Student: The target is cytochrome c-551, with this sequence: MKSYLLATSASVLALGAVATASADPVALATQRGCMACHQIETKVVGPAYKEVAAKYKGQADAVAALSAKVKAGGSGVWGPVPMPPNAHVSDEDIKVIVEWVMSL

The starting minibinder is: SSARERAIEALLQHPAMSRSDAKKLQILLEKMKSDPRAYRRELRRLRRHYRRKLRRYERRGASEESINLVTQALLLVEHMERRANQ

Predicted starting complex, target first:
């Protein structure tokens, strides 16, 4: 009885701690495929995340707008090279990543 | 490590990453560190490879996750090739 609770709690807590450690959104963004094209301070294929945060600072709907852009993909704001769609990434994960980007 | 190295390392963690694609990207990293001419040749080879792979995946309707991986690999290799030719 108690060993079941410890085993299930340890597994859930470890996974939950990793997931709820959205205080480590760099790992989440990496695991969801974002960081190959985006870095925090340096432009690669796409803009540095700090440049995105600066551009959208103070825009009330930034999180919703950027989340939709990440899901659907596209081009224009940062040049002609499109960001591929991220339809395979959950809306919840996208929101966590975008909120983190906006906090930079 | 350089932004390009971090970008390849991040791509290696993509959920659709295969052992074959991982090996190709690891070879690219090794050449980037040791042999600039081999690095440039490998970039051209990988650009052609991923361009063909992307067209094939789109035609056969591969998963969105797999198409995303191949698209990012192509975009990254194209970016790196442009920088290597500057």
């Amino acid at each position: 009885m108690k060993s079941y609770l410890l085993a299930t709690s340890a597994s859930v807590l470890a996974l939950g701690a990793v997931a709820t450690a959205s205080a480590d959104p760099v790992a989440l963004a990496t695991q969801r495929g974002c960081m190959a094209c985006h870095q925090i301070e340096t432009k690669v294929v796409g803009p540095a995340y700090k440049e995105v945060a600066a551009k959208y600072k103070g825009q009330a709907d930034a999180v919703a707008a950027l989340s939709a852009k990440v899901k659907a993909g596209g081009s224009g704001v940062w040049g002609p090279v499109p960001m591929p769609p991220n339809a395979h990434v959950s809306d919840e994960d996208i929101k966590v990543i975008v909120e983190w980007v906006m906090s930079l | 490590s350089s932004a390009r190295e971090r970008a390849i390392e991040a791509l290696l963690q993509h959920p659709a990453m295969s052992r074959s694609d991982a090996k190709k990207l690891q070879i690219l990293l090794e050449k980037m560190k040791s042999d600039p001419r081999a690095y440039r040749r490998e970039l051209r080879r990988l650009r052609r490879h991923y361009r063909r792979k992307l067209r094939r995946y789109e035609r056969r309707g591969a998963s969105e996750e797999s198409i995303n991986l191949v698209t990012q690999a192509l975009l990254l290799v194209e970016h790196m090739e442009r920088r290597a030719n500057q």

Tutor: All the structures and binding outcomes here are computed predictions, not measurements.

Student: The first variant is R6L. What does that swap in the binder do?

Tutor: R6, in helix 1, hydrogen-bonds to the target's Q39. Leucine there is predicted to diminish binding, so the starting design remains our template, the best design so far and the one each swap is made on. L6 only grazes Q39. Its hydrocarbon side chain is probably a poor partner for a polar amide.

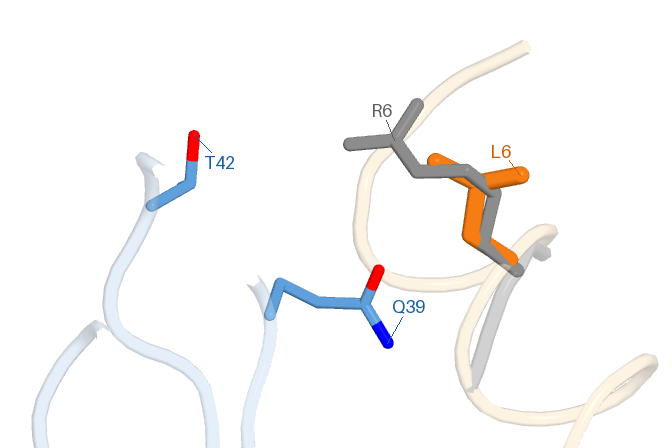
R6L beside target Q39 and T42, with the old side chain gray, the new one orange and the target's residues blue. Only one of the repeated predictions is pictured each time, with dashes for its possible hydrogen bonds; the text counts only contacts that most of the models share.

Student: What about A7S, next door?

Tutor: A7 rests against the target's A36. This swap brings a predicted gain and joins the template. Serine keeps that contact and adds hydrogen bonds to the target's Q39 and the backbone of A36. It is only a hydroxyl larger than alanine, which likely lets it reach polar partners without crowding them.

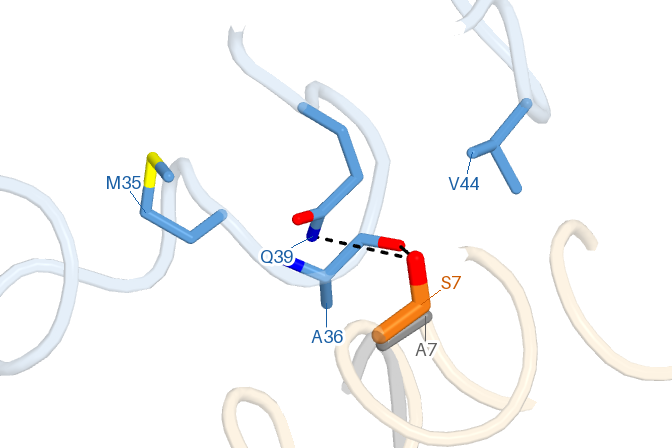
A7S with target M35, A36, Q39 and V44.

Student: How does P15Y fare?

Tutor: P15 sits in a binder loop, just brushing the target's Q31. The variant is predicted to bind far more weakly, and proline stays. With tyrosine, the binder cannot be placed on the target with confidence, so there are no new contacts to interpret. Perhaps the loop needs proline's rigidity, or perhaps the large ring has no room.

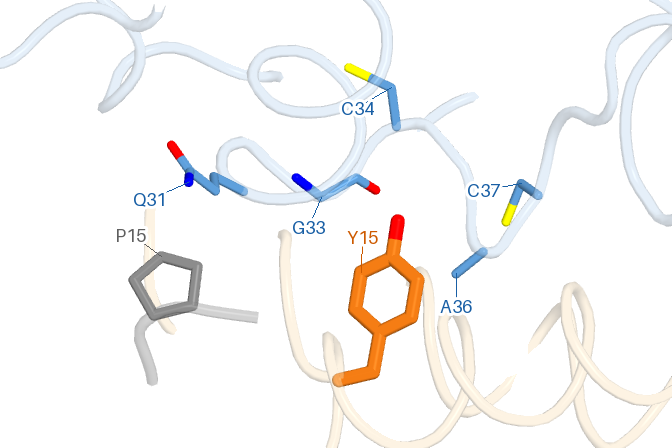
P15Y laid onto the template's pose, with target Q31, G33, C34, A36 and C37.

Student: And L75A?

Tutor: L75, in helix 4, lies against the target's V45. The result is a predicted loss, so the template keeps leucine. Alanine hardly reaches V45, and shortening the side chain presumably gives up useful hydrophobic contact.

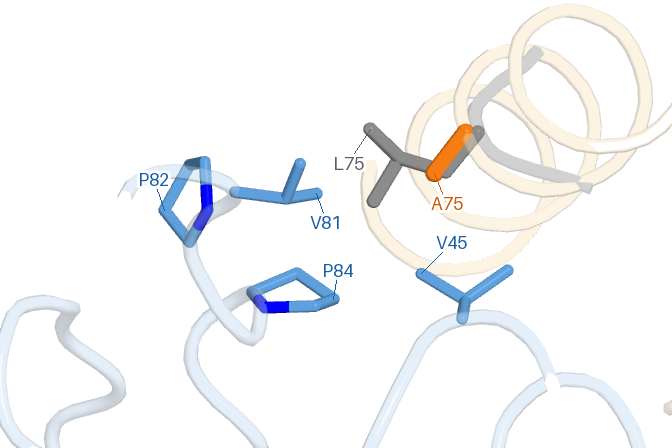
L75A with target V45, V81, P82 and P84.

Student: What happens with V70A?

Tutor: V70 is also in helix 4, but has no consistent contact with the target. The swap is predicted to boost binding, and the template now carries A7S+V70A. A70 makes no consistent contact either, although the binder's A3 now settles against target Q39. The contacts don't really explain this gain. A small adjustment in how the binder's helices fit together is one possibility.

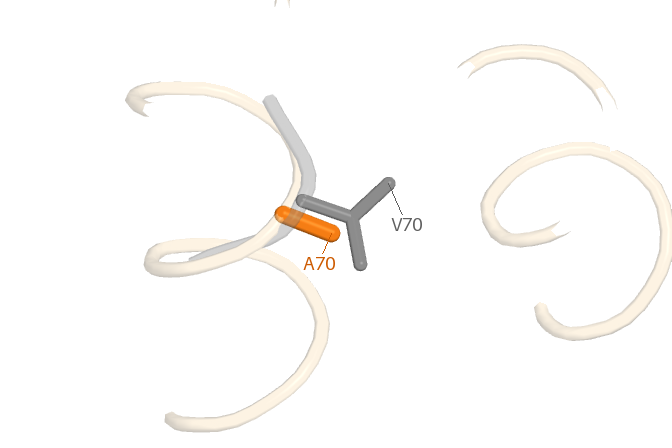
V70A, with no target residue close enough to be drawn.

Student: What does H14F do?

Tutor: H14 is a loop residue that lightly touches the target's Q31, R32 and G33. Phenylalanine gives a large predicted loss and is not kept. No reliable bound arrangement emerges, so any reason is tentative. Both side chains are rings, but phenylalanine lacks histidine's polar nitrogens, which may matter beside this polar stretch of the target or for the loop's own shape.

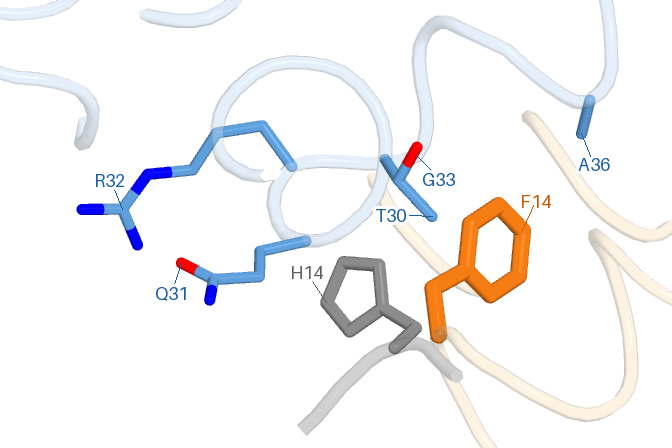
H14F with target T30, Q31, R32, G33 and A36.

Student: How does R6L behave on the template with A7S+V70A?

Tutor: R6 still makes its hydrogen bond to target Q39. Here the swap is predicted to diminish binding sharply, and arginine stays. Once again leucine scarcely meets Q39. A loss on both backgrounds strengthens the inference that a greasy side chain is out of place here.

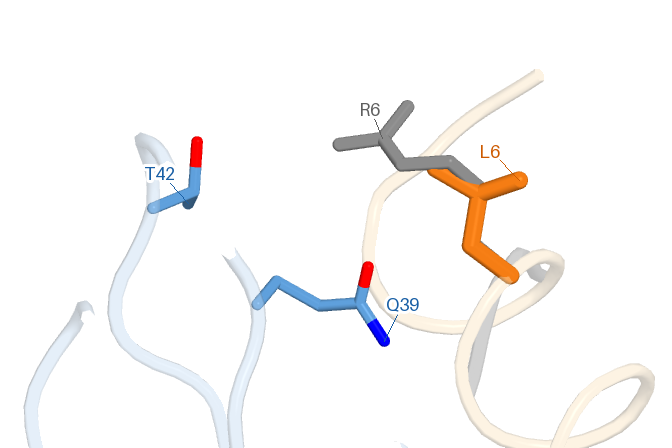
R6L on the updated template, with target Q39 and T42.

Student: What comes of A10L?

Tutor: A10, in helix 1, sits against the target's M35. This variant is predicted to bind much more weakly, so alanine remains. Leucine still contacts M35, while the binder's A3 trades its packing against target Q39 for a backbone hydrogen bond to it. The extra bulk finds no new partner and may nudge the helix out of its close fit.

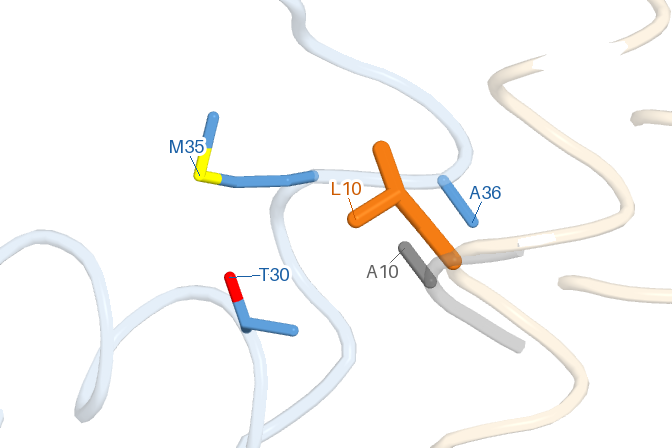
A10L with target T30, M35 and A36.

Student: And R6Q?

Tutor: This again replaces the arginine that bonds to target Q39. Predicted binding is essentially unchanged, and the template stays as it is. Glutamine makes only glancing contact with the target's M35 and Q39, so the hydrogen bond itself seems dispensable. Compared with leucine, this suggests that a long, polar side chain is what counts.

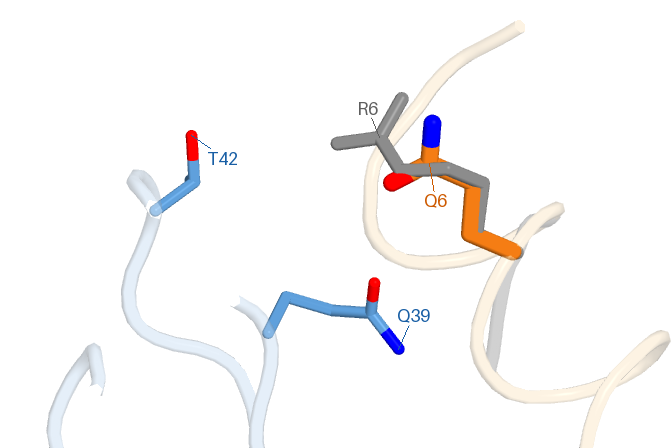
R6Q with target Q39 and T42.

Student: What does H79Y change?

Tutor: H79, in helix 4, leans on the target's V44 and V45. Tyrosine produces a predicted loss and is set aside. It touches both valines too, while the binder's A3 loses its packing against target Q39. The local contacts offer little explanation, though a larger ring might shift how the whole binder sits.

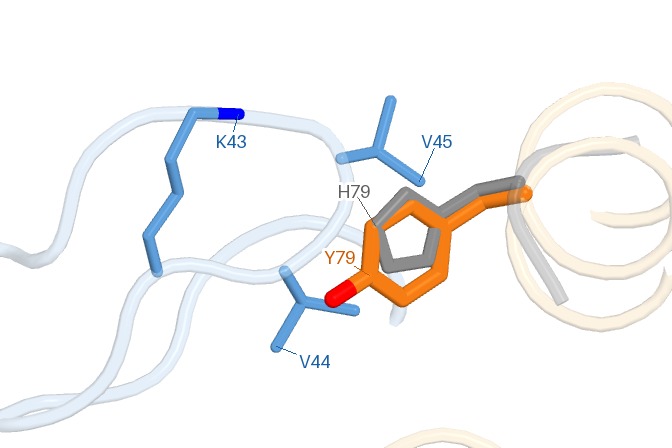
H79Y with target K43, V44 and V45.

Student: How about R6V?

Tutor: The template still has R6 hydrogen-bonded to target Q39. With valine the predicted loss is large, so R6 is retained. Valine does lie against Q39, but the binder's A3 no longer does. Mere contact appears insufficient: like leucine, valine is nonpolar, and its branching close to the backbone also makes it less comfortable in a helix.

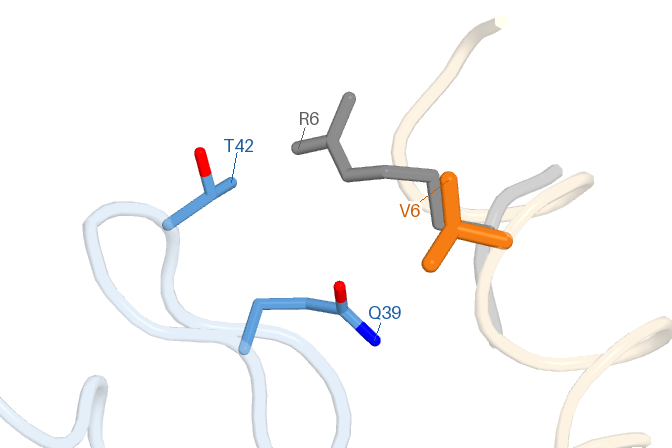
R6V with target Q39 and T42.

Student: What is the effect of L75D?

Tutor: In the current template, L75 only skims the target's V45, V81, P82 and P84. Aspartate is predicted to diminish binding severely, and leucine stays. The model finds no dependable placement for this variant. Those target residues are all nonpolar, so a charge among them would probably lose contact with water and get nothing in return.

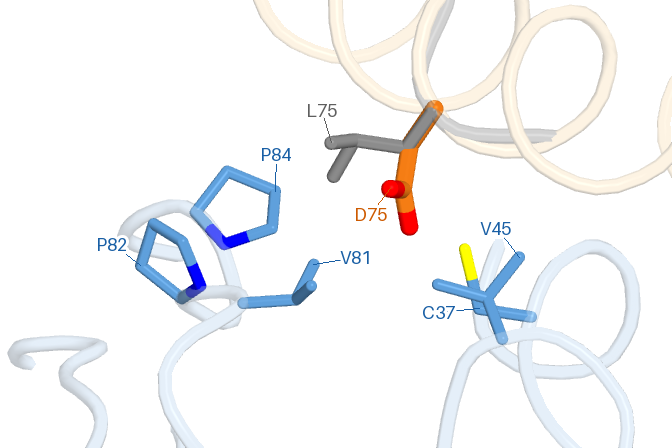
L75D laid onto the template's pose, with target C37, V45, V81, P82 and P84.

Student: Where does N68D lead?

Tutor: N68, in helix 4, hydrogen-bonds to the target's N86 and the backbone of P85, and rests on its H88. The variant is predicted to bind more weakly and is dropped. Aspartate keeps only the H88 contact. Unlike asparagine, its side chain cannot donate a hydrogen bond to a backbone carbonyl, a likely cause of the loss.

Other contacts shift too. Binder E65 lets go of target H88, and binder Q72 of target G33 and C37. Binder L75 gains contact with target C37 and P84, and binder H79 bonds to the backbone of target V44, apparently without making up the difference.

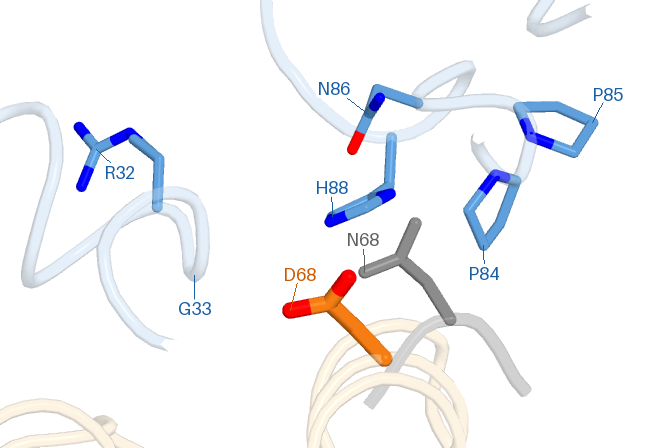
N68D with target R32, G33, P84, P85, N86 and H88.

Student: What about L76F?

Tutor: L76, in helix 4, nestles against the target's V45. A large predicted loss follows, leaving the template unchanged. Phenylalanine touches both V44 and V45 on the target, while the binder's H79 stops packing against V44 and bonds to its backbone instead. The ring may be crowding its neighbor out of a better position.

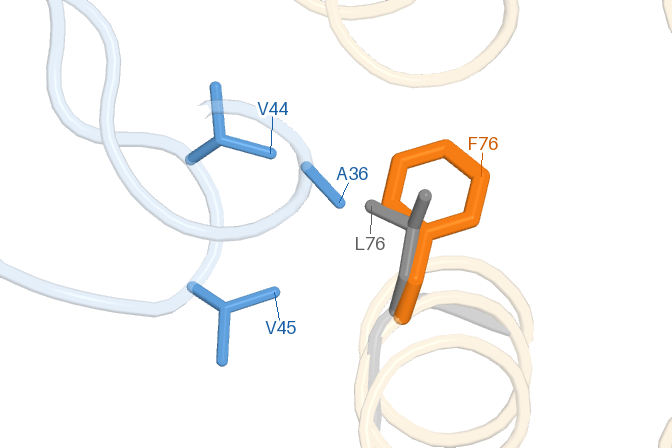
L76F with target A36, V44 and V45.

Student: And H79W?

Tutor: H79 lies across target V44 and V45 in the template. Tryptophan is predicted to diminish binding, so histidine stays. W79 keeps both contacts and adds a hydrogen bond to the backbone of V44, and binder L75 picks up target V81. Yet binder A3 loses its packing with target Q39, just as it does with tyrosine. Both larger rings may tilt the binder at the expense of helix 1.

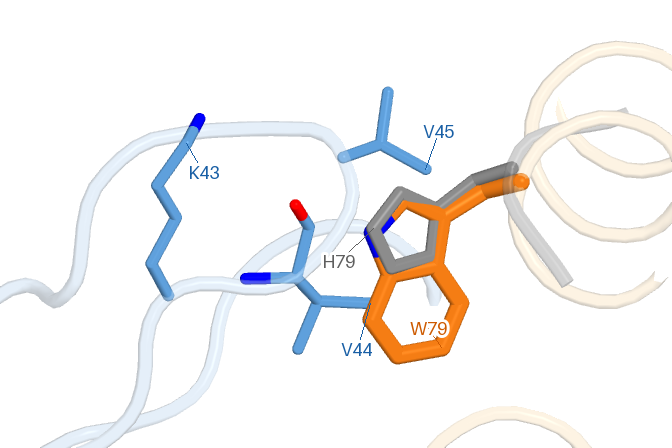
H79W with target K43, V44 and V45.

Student: How does Q72R turn out?

Tutor: Q72, in helix 4, hydrogen-bonds to the backbone of the target's G33 and touches its C37. This variant is predicted to bind more tightly and becomes the template. Arginine preserves both interactions, adds packing against target G33 and P84, and hydrogen-bonds to target N86. Binder L75 also closes in on target V45. Arginine's length and multiple donors probably let it bridge two separate stretches of the target chain.

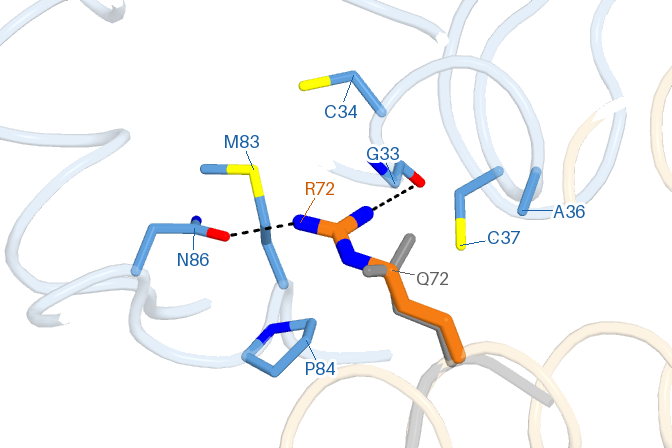
Q72R with target G33, C34, A36, C37, M83, P84 and N86.

Student: What happens with E64R?

Tutor: E64, in helix 4, makes faint contact with the target's A87 and H88. Predicted binding stays about level, so the swap is not carried forward. Arginine lies more fully against both residues. Since even reversing the charge matters so little, this is probably a tolerant position at the rim of the interface.

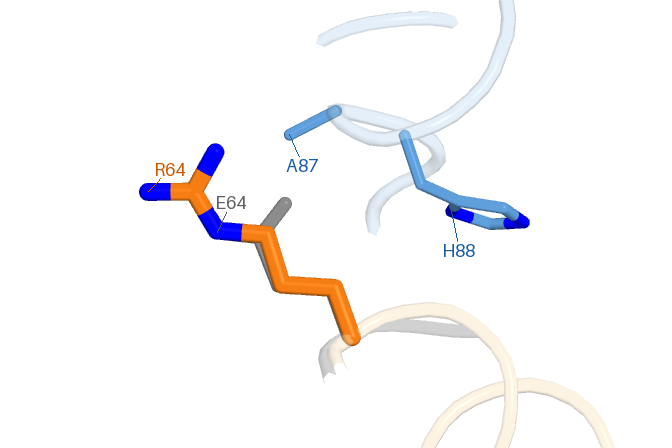
E64R with target A87 and H88.

Student: Which design comes out best overall?

Tutor: The template with A7S+V70A+Q72R. It is predicted to bind far more tightly than the starting design, and its interface is modeled with confidence.

Its sequence is: SSARERSIEALLQHPAMSRSDAKKLQILLEKMKSDPRAYRRELRRLRRHYRRKLRRYERRGASEESINLATRALLLVEHMERRANQ

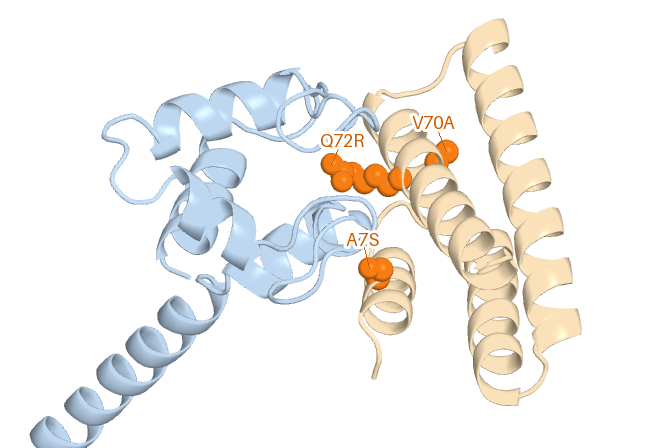
The whole final complex, with the target pale blue, the binder pale orange and the side chains from A7S+V70A+Q72R as orange spheres.

Student: So what does this target want from a binder?

Tutor: The predictions favor an interface carried by helices 1 and 4. In helix 1, they favor small residues facing the target's M35 and A36: alanine at binder position 10, and serine at 7, where a hydroxyl adds hydrogen bonds with little bulk. Position 6, near target Q39, suits a long polar residue such as arginine or glutamine.

In helix 4, they favor hydrogen-bond donors: asparagine at 68 for the target's P85 and N86, and arginine at 72 to span its G33 and N86. Around the target's hydrophobic V44 and V45, they prefer leucines at binder positions 75 and 76 and histidine at 79. Alanine is preferred to valine at 70, for reasons the contacts leave open.

In the binder, the predictions argue against leucine or valine at 6, added bulk at 10, aspartate at 68 or 75, trimming 75 to alanine, and larger aromatic residues at 14, 15, 76 or 79. They favor matching each side chain's size and polarity to its surroundings over simply adding contacts.